The target is the toxin YoeB, from a bacterium of the Parcubacteria group.

Target sequence, possibly one domain of the protein: MLIIYPSKKFEKSYKQLPKQIKIKAKQKDLIFRENPFDSRLKTHKLKGELKECYAYSVDYSYRVLFHFINRKTVLYLDIGTHRIYQ

The starting design is a helical minibinder of 94 residues: NELREALQAAIDFLRKILRKYPYSPGDRRRAERHIRALERAQRTEDEEEILIALILAYSYAGSLAEKYGLDEVEELERRRRRVLALFEEYQRRQ

Predicted starting complex, target first:
């Protein structure tokens, strides 16, 4: 069972999402908690500046940025469009 | 306090391992970027910002230890566990 800590930045960004995106984000979070590498998430490791981080897709445009603290513990860093990578 | 001490200890540790091995220029630049993030965290009162900077810096140091075969693996694991404990304690206070 994963332990997930949402950062203050993630919470702030989440509150500003369109309602439909919030609904999709909750659905993807449930999938993530079961299996972070479920193919529906398109989970991938980032490169460059964010090399310690991963992202998964909420939908075509929106992503969750996260870091594995260890095998059971995850930090949600941000949610949004591709701008969260910068 | 404990977070301030942890920040300085992390900076000192990263600088120590950077002197120890001939890292690629890219790995050196990325380690220096984490040092700068830790130094920025020294100038803030935001506990979460401090803890996240520590978490990410020690995760990166772990990747260096794996890539270059560094001796500091157990010390890194101890530091990562301590920072996680501090972060979990912070979360319980929220």
């Amino acid at each position: 069972m994963l332990i997930i800590y949402p950062s203050k930045k993630f919470e702030k960004s989440y509150k500003q999402l369109p309602k439909q995106i919030k609904i999709k984000a909750k659905q993807k979070d449930l999938i993530f908690r079961e299996n972070p590498f479920d193919s529906r998430l398109k989970t991938h490791k980032l490169k460059g500046e964010l090399k310690e981080c991963y992202a998964y897709s909420v939908d075509y445009s929106y992503r969750v940025l996260f870091h594995f603290i260890n095998r059971k513990t995850v930090l949600y860093l941000d949610i949004g469009t591709h701008r969260i990578y910068q | 306090n404990e977070l301030r001490e942890a920040l300085q200890a992390a900076i000192d540790f990263l600088r120590k391992i950077l002197r120890k091995y001939p890292y690629s220029p890219g790995d050196r630049r990325r380690a220096e970027r984490h040092i700068r993030a830790l130094e920025r965290a020294q100038r803030t009162e935001d506990e979460e910002e401090i803890l996240i900077a520590l978490i990410l810096a020690y995760s990166y140091a772990g990747s260096l230890a794996e890539k270059y075969g560094l001796d500091e693996v157990e010390e890194l694991e101890r530091r990562r566990r301590r920072v996680l404990a501090l972060f979990e304690e912070y979360q319980r206070r929220q």

The site on the target centres on a largely hydrophobic strand surface that includes Y5, H67, I69, T73, L75 and L77. Beside it lie S7, the helix residue K8, and a charged loop carrying E49, K51 and E52.

All structures and changes in binding described here are predicted, not measured. Each variant is built on, and compared with, the best design so far, called the template.

## Arginine at 48

What happens when E48->R reverses a charge in the binder's helix 3?

The variant ranks far worse. E48 rests against the target's S7 and K8 and hydrogen bonds to the K8 backbone. Arginine bonds instead to the target's P6 backbone and forms a salt bridge with its E11, while the binder shifts and loses packing elsewhere. The new bonds apparently cannot make up for the original arrangement.

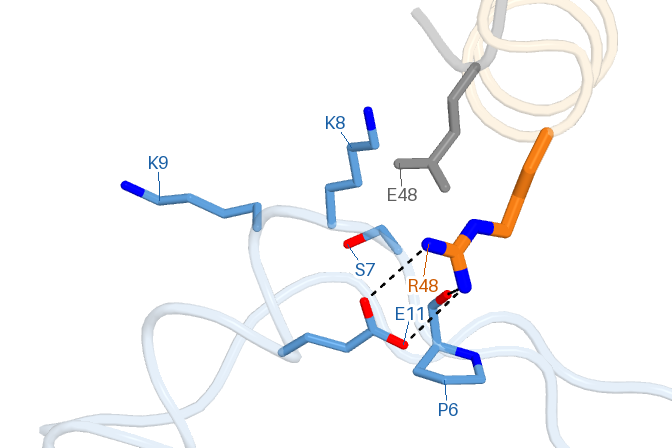
E48->R, with the old side chain in gray, the new one in orange, and target residues including P6, K8 and E11 in blue. The close-ups each come from a single predicted structure, whose polar contacts are dashed; the text follows the consensus of the predictions, so the two can differ.

## Two aromatic positions

How does the binder take Y60->Q in helix 3 together with F87->Y in helix 4?

The pair scores below the template. Q60 still touches the target's E52, and the binder's S59 gains a hydrogen bond to target H67. Y87 keeps phenylalanine's contacts with target Y5 and L75 but loses I69. A hydroxyl may suit this hydrophobic patch poorly, though either mutation could be responsible.

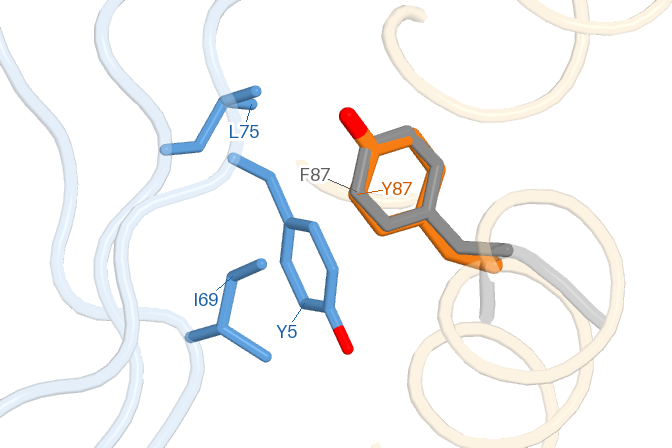
F87->Y beside target residues Y5, I69 and L75.

## Valine at 91

Does Q91->V, a smaller and nonpolar side chain in helix 4, make a difference?

It is predicted to be neutral, and the template keeps Q91. Both side chains lie against the target's Y5, which gains contact with the binder's E48 and loses it with E88. The glutamine amide seems dispensable here.

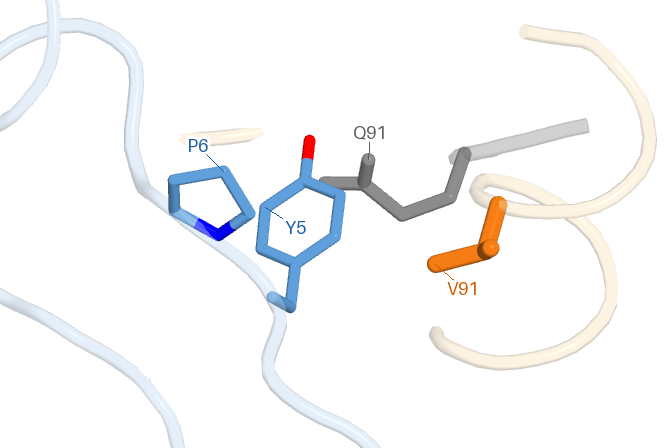
Q91->V near target residues Y5 and P6.

## An isomer at 52

How much can I52->L matter, when it only moves a methyl group in helix 3?

The variant is predicted to bind far worse. I52 spans the target's L75 and L77, whereas leucine reaches only L75. Since size and hydrophobicity hardly change, the likely cause is shape: isoleucine branches closer to the backbone and appears to fit this pair of leucines more snugly.

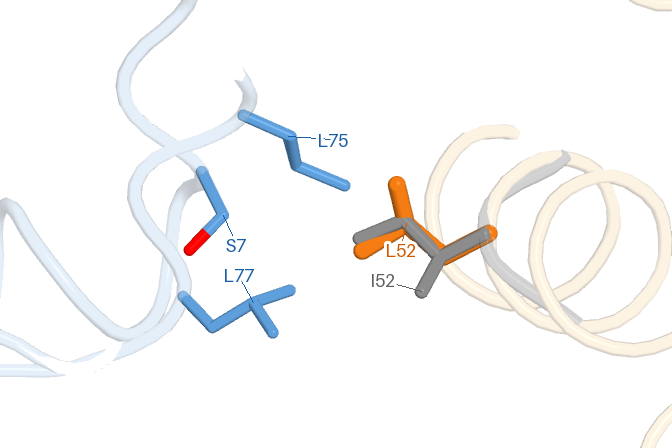
I52->L with target residues S7, L75 and L77.

## Lysine at 84

What does L84->K do by bringing a positive charge to helix 4?

It ranks worse. Lysine still lies against the target's I69, as leucine does, but the binder's E88 loses touch with target Y5. A flexible, charged side chain is probably a poorer partner for the nonpolar I69.

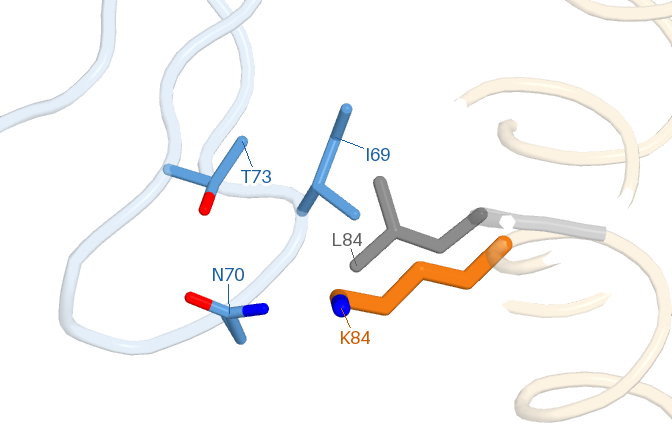
L84->K beside target residues I69, N70 and T73.

## Replacing two glutamates

What follows from E48->V in helix 3 combined with E88->A in helix 4?

This variant scores far below the template. V48 touches the target's Y5 in place of S7 and K8, and its side chain cannot make the hydrogen bond to the backbone. A88 gives up its own contact with Y5. The binder shifts, parting its L56 from target H67. Given the arginine result, losing E48 is a plausible cause, but the two mutations are not separated.

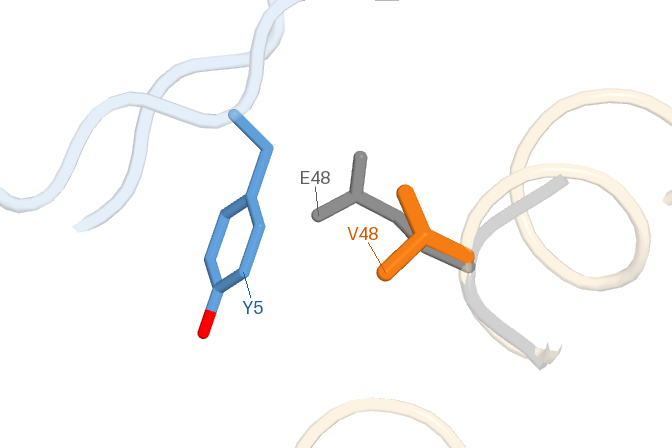
E48->V near target Y5, with the old binder laid onto the new pose.

## Changes across helices 2 and 3

How do R30->K and H34->V in helix 2 fare alongside E48->T in helix 3?

Together they are predicted to be strongly deleterious. Position 30 trades packing against the target's K51 for a salt bridge with its E49. V34 loses histidine's hydrogen bond to target E52, T48 makes no lasting contact, and the binder moves. Giving up hydrogen bonds on both sides of the site may outweigh the new charge pair.

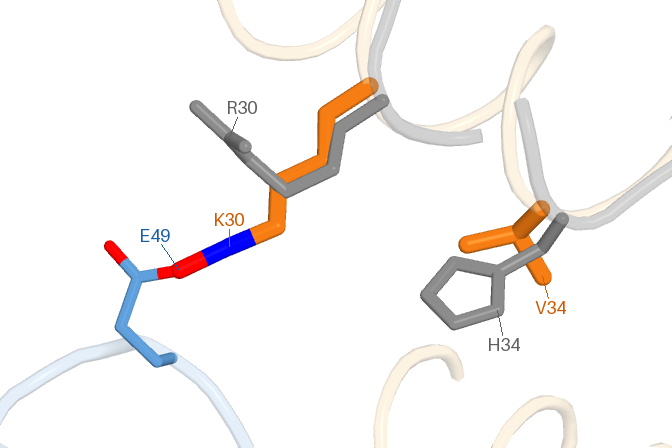
R30->K and H34->V near target E49, with the old binder laid onto the new pose.

## Alanine at 60

What is the effect of Y60->A, which removes an aromatic ring from helix 3?

The variant ranks better and becomes the template. Alanine still touches the target's E52, although the binder's I55 and E88 lose contact with target I69 and Y5, respectively. The contacts alone do not explain the gain. Perhaps a small residue sits more comfortably against the charged loop.

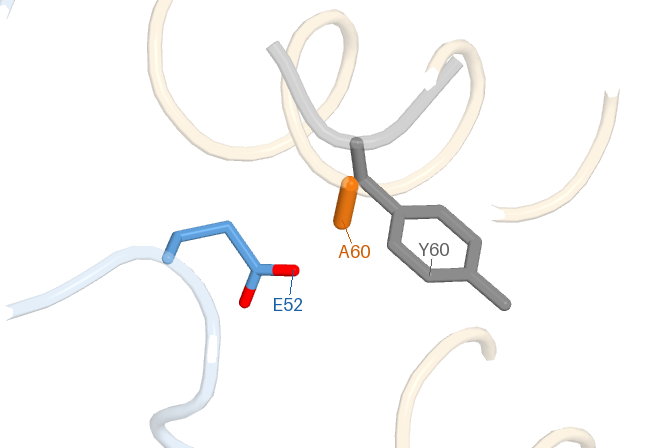
Y60->A next to target residue E52.

## Rings in helix 4

How does the new template respond to L84->F with Q91->Y?

The variant is predicted to bind better, and both mutations carry forward. F84 keeps the contact with target I69 and extends to T73, while Y91 lies against target Y5. The binder's I55 returns to I69, although its R80 loses a hydrogen bond to that residue's backbone. Larger rings plausibly cover more of the strand surface, but neither can be credited alone.

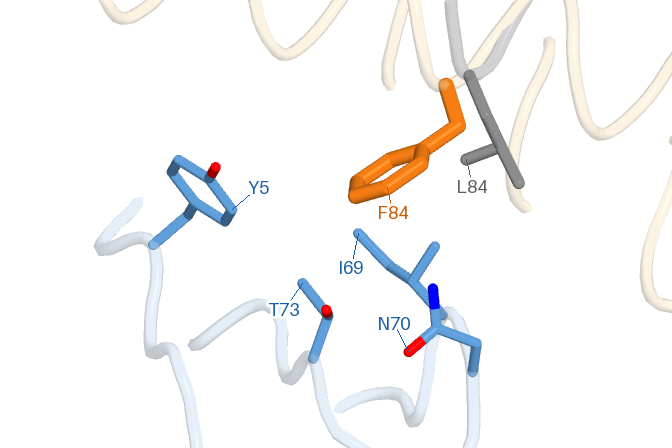
L84->F among target residues Y5, I69, N70 and T73.

## Leucine at 59

What comes of S59->L, a larger and nonpolar residue in helix 3?

It scores below the template. Serine only grazes the target's E52 and H67. Leucine settles against H67, but the binder's A60 loses target E52 and its F87 loses target L75. The added bulk may hold nearby parts of the interface apart.

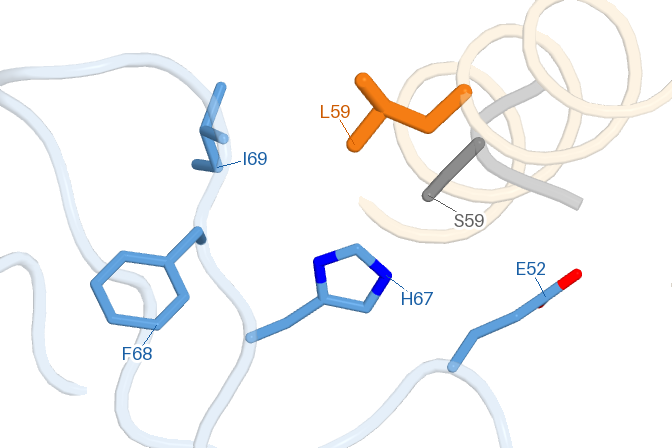
S59->L with target residues E52, H67, F68 and I69.

## Lysines and a tryptophan

Where does a variant with R30->K, E48->K and Y90->W, in helices 2, 3 and 4, rank?

It ranks far worse. Like arginine before it, K48 exchanges the bond to the target's K8 backbone for bonds to P6 and E11, and the binder shifts. K30 moves from target K51 to G48 and L50. Y90 only brushes target K8, and W90 finds no stable partner. The result fits the earlier replacements of E48, though the other mutations may contribute.

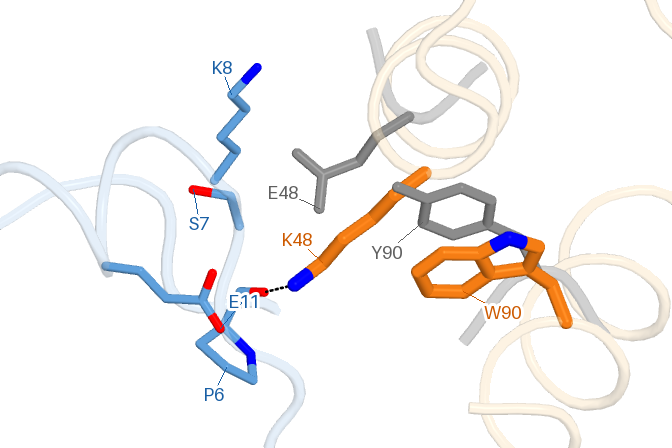
E48->K and Y90->W with target residues P6, S7, K8 and E11.

## Two arginines and a serine

What happens with R30->H in helix 2, S59->A in helix 3 and R80->Q in helix 4?

The combination scores above the template and replaces it. R30 holds its positive charge close to the target's K51, whereas H30 nestles against E49, K51 and E52 and hydrogen bonds to E52. A59 also rests on E52, and Q80 drops arginine's marginal contact with target I69.

Target K51 now forms a salt bridge with the binder's D27 and is no longer close to the binder's K67. Less repulsion and a closer fit to the loop are reasonable explanations, with each mutation's share unknown.

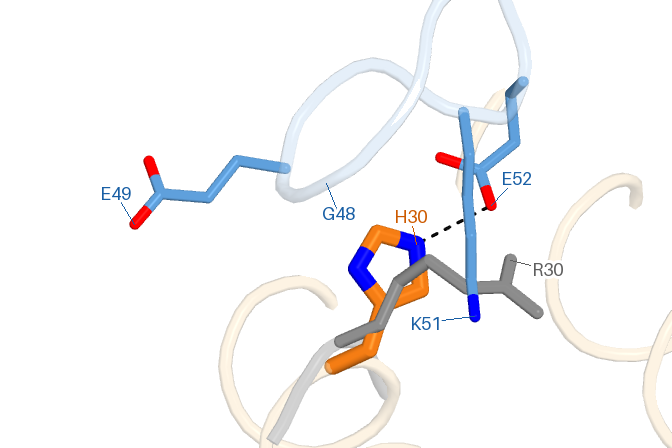
R30->H beside target residues G48, E49, K51 and E52.

## Tryptophan at 48

How does E48->W, a large aromatic side chain in helix 3, compare with glutamate?

It is predicted to bind far worse. Tryptophan still leans on the target's K8 but loses both the backbone hydrogen bond and the contact with S7. Packing alone seems a poor substitute for a carboxylate that can accept a hydrogen bond.

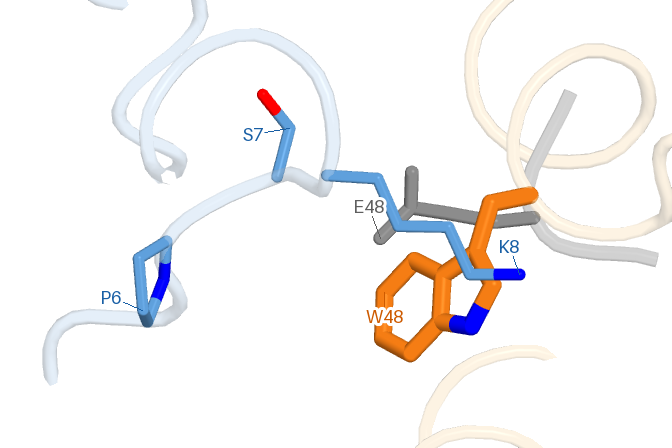
E48->W with target residues P6, S7 and K8.

## Lysine at 30

What does H30->K in helix 2 do on its own?

The mutation is predicted to be deleterious. Lysine makes a salt bridge with the target's E52 but gives up histidine's packing on E49 and K51, and the binder's I52 loses target L77. Broad contact with the loop appears to be worth more than this charge pair.

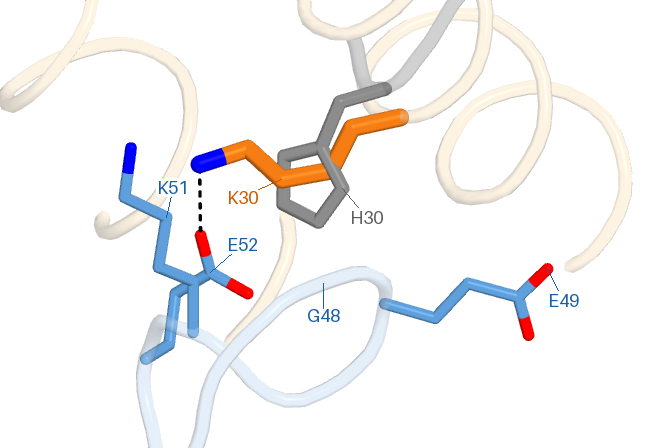
H30->K near target residues G48, E49, K51 and E52.

## An isomer at 55

Does the change of branching in I55->L, in helix 3, matter?

The variant ranks about the same, so I55 stays. Either side chain sits against the target's I69. The swap that is so costly at position 52 is tolerated here, presumably because the contact survives.

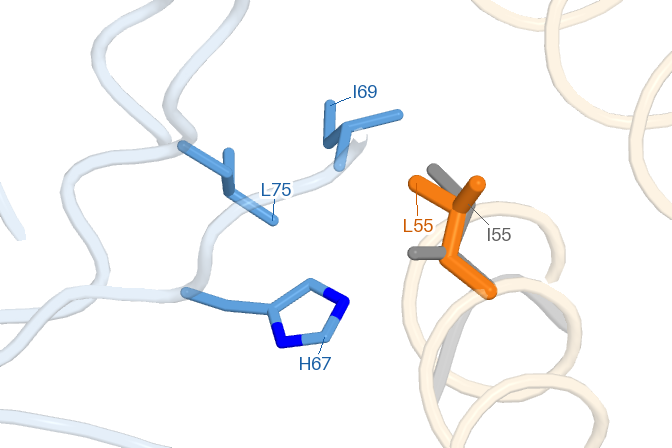
I55->L with target residues H67, I69 and L75.

## Histidine at 33

How does R33->H in helix 2 affect the design?

It scores about level with the template, which keeps R33. Histidine preserves the packing against the target's E49 but not the salt bridge, while the binder's Y91 gains a hydrogen bond to the target's P6 backbone. These changes may offset each other, or the salt bridge may add little.

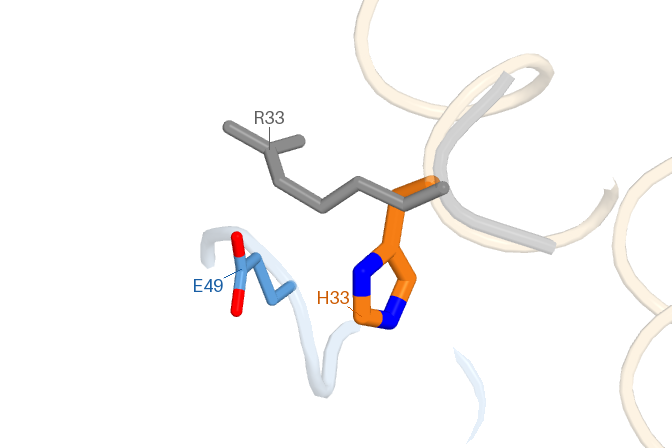
R33->H next to target residue E49.

## What this target wants

The best design carries R30->H, S59->A, Y60->A, R80->Q, L84->F and Q91->Y. It ranks far better than the starting design, and its interface is predicted with confidence.

Final sequence: NELREALQAAIDFLRKILRKYPYSPGDRRHAERHIRALERAQRTEDEEEILIALILAYAAAGSLAEKYGLDEVEELERRQRRVFALFEEYYRRQ

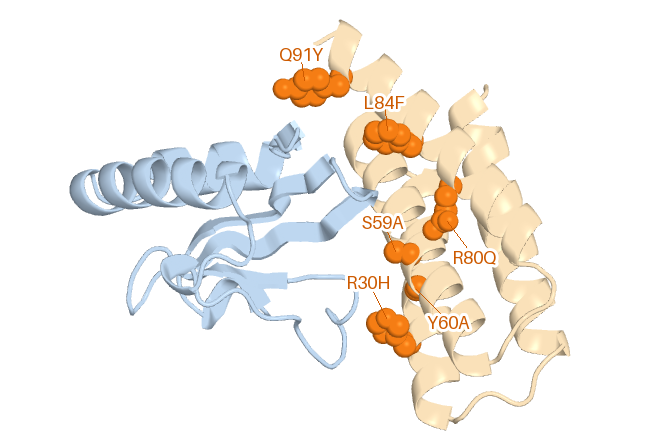
The final complex, with the target in pale blue, the binder in pale orange, and the side chains that differ from the start as orange spheres.

The predictions favor glutamate at binder position 48, hydrogen bonded to the target's K8 backbone, and isoleucine at 52, spanning target L75 and L77. Every variant that replaces either ranks far worse.

Over the target's strands, they favor nonpolar and aromatic side chains: the binder's I55 on I69, L56 on H67, and F84, F87 and Y91 across I69, T73, L75 and Y5. At the target's charged loop, they favor alanines at binder positions 59 and 60 and histidine at 30. There the binder's H30 and H34 hydrogen bond to target E52, while its D27 and R33 pair with target K51 and E49. Binder positions 33, 55 and 91 tolerate some variation.

The predictions argue against leucine at binder position 59 and lysine at 30 or 84. They also argue against trading a close fit or a backbone hydrogen bond for a new salt bridge.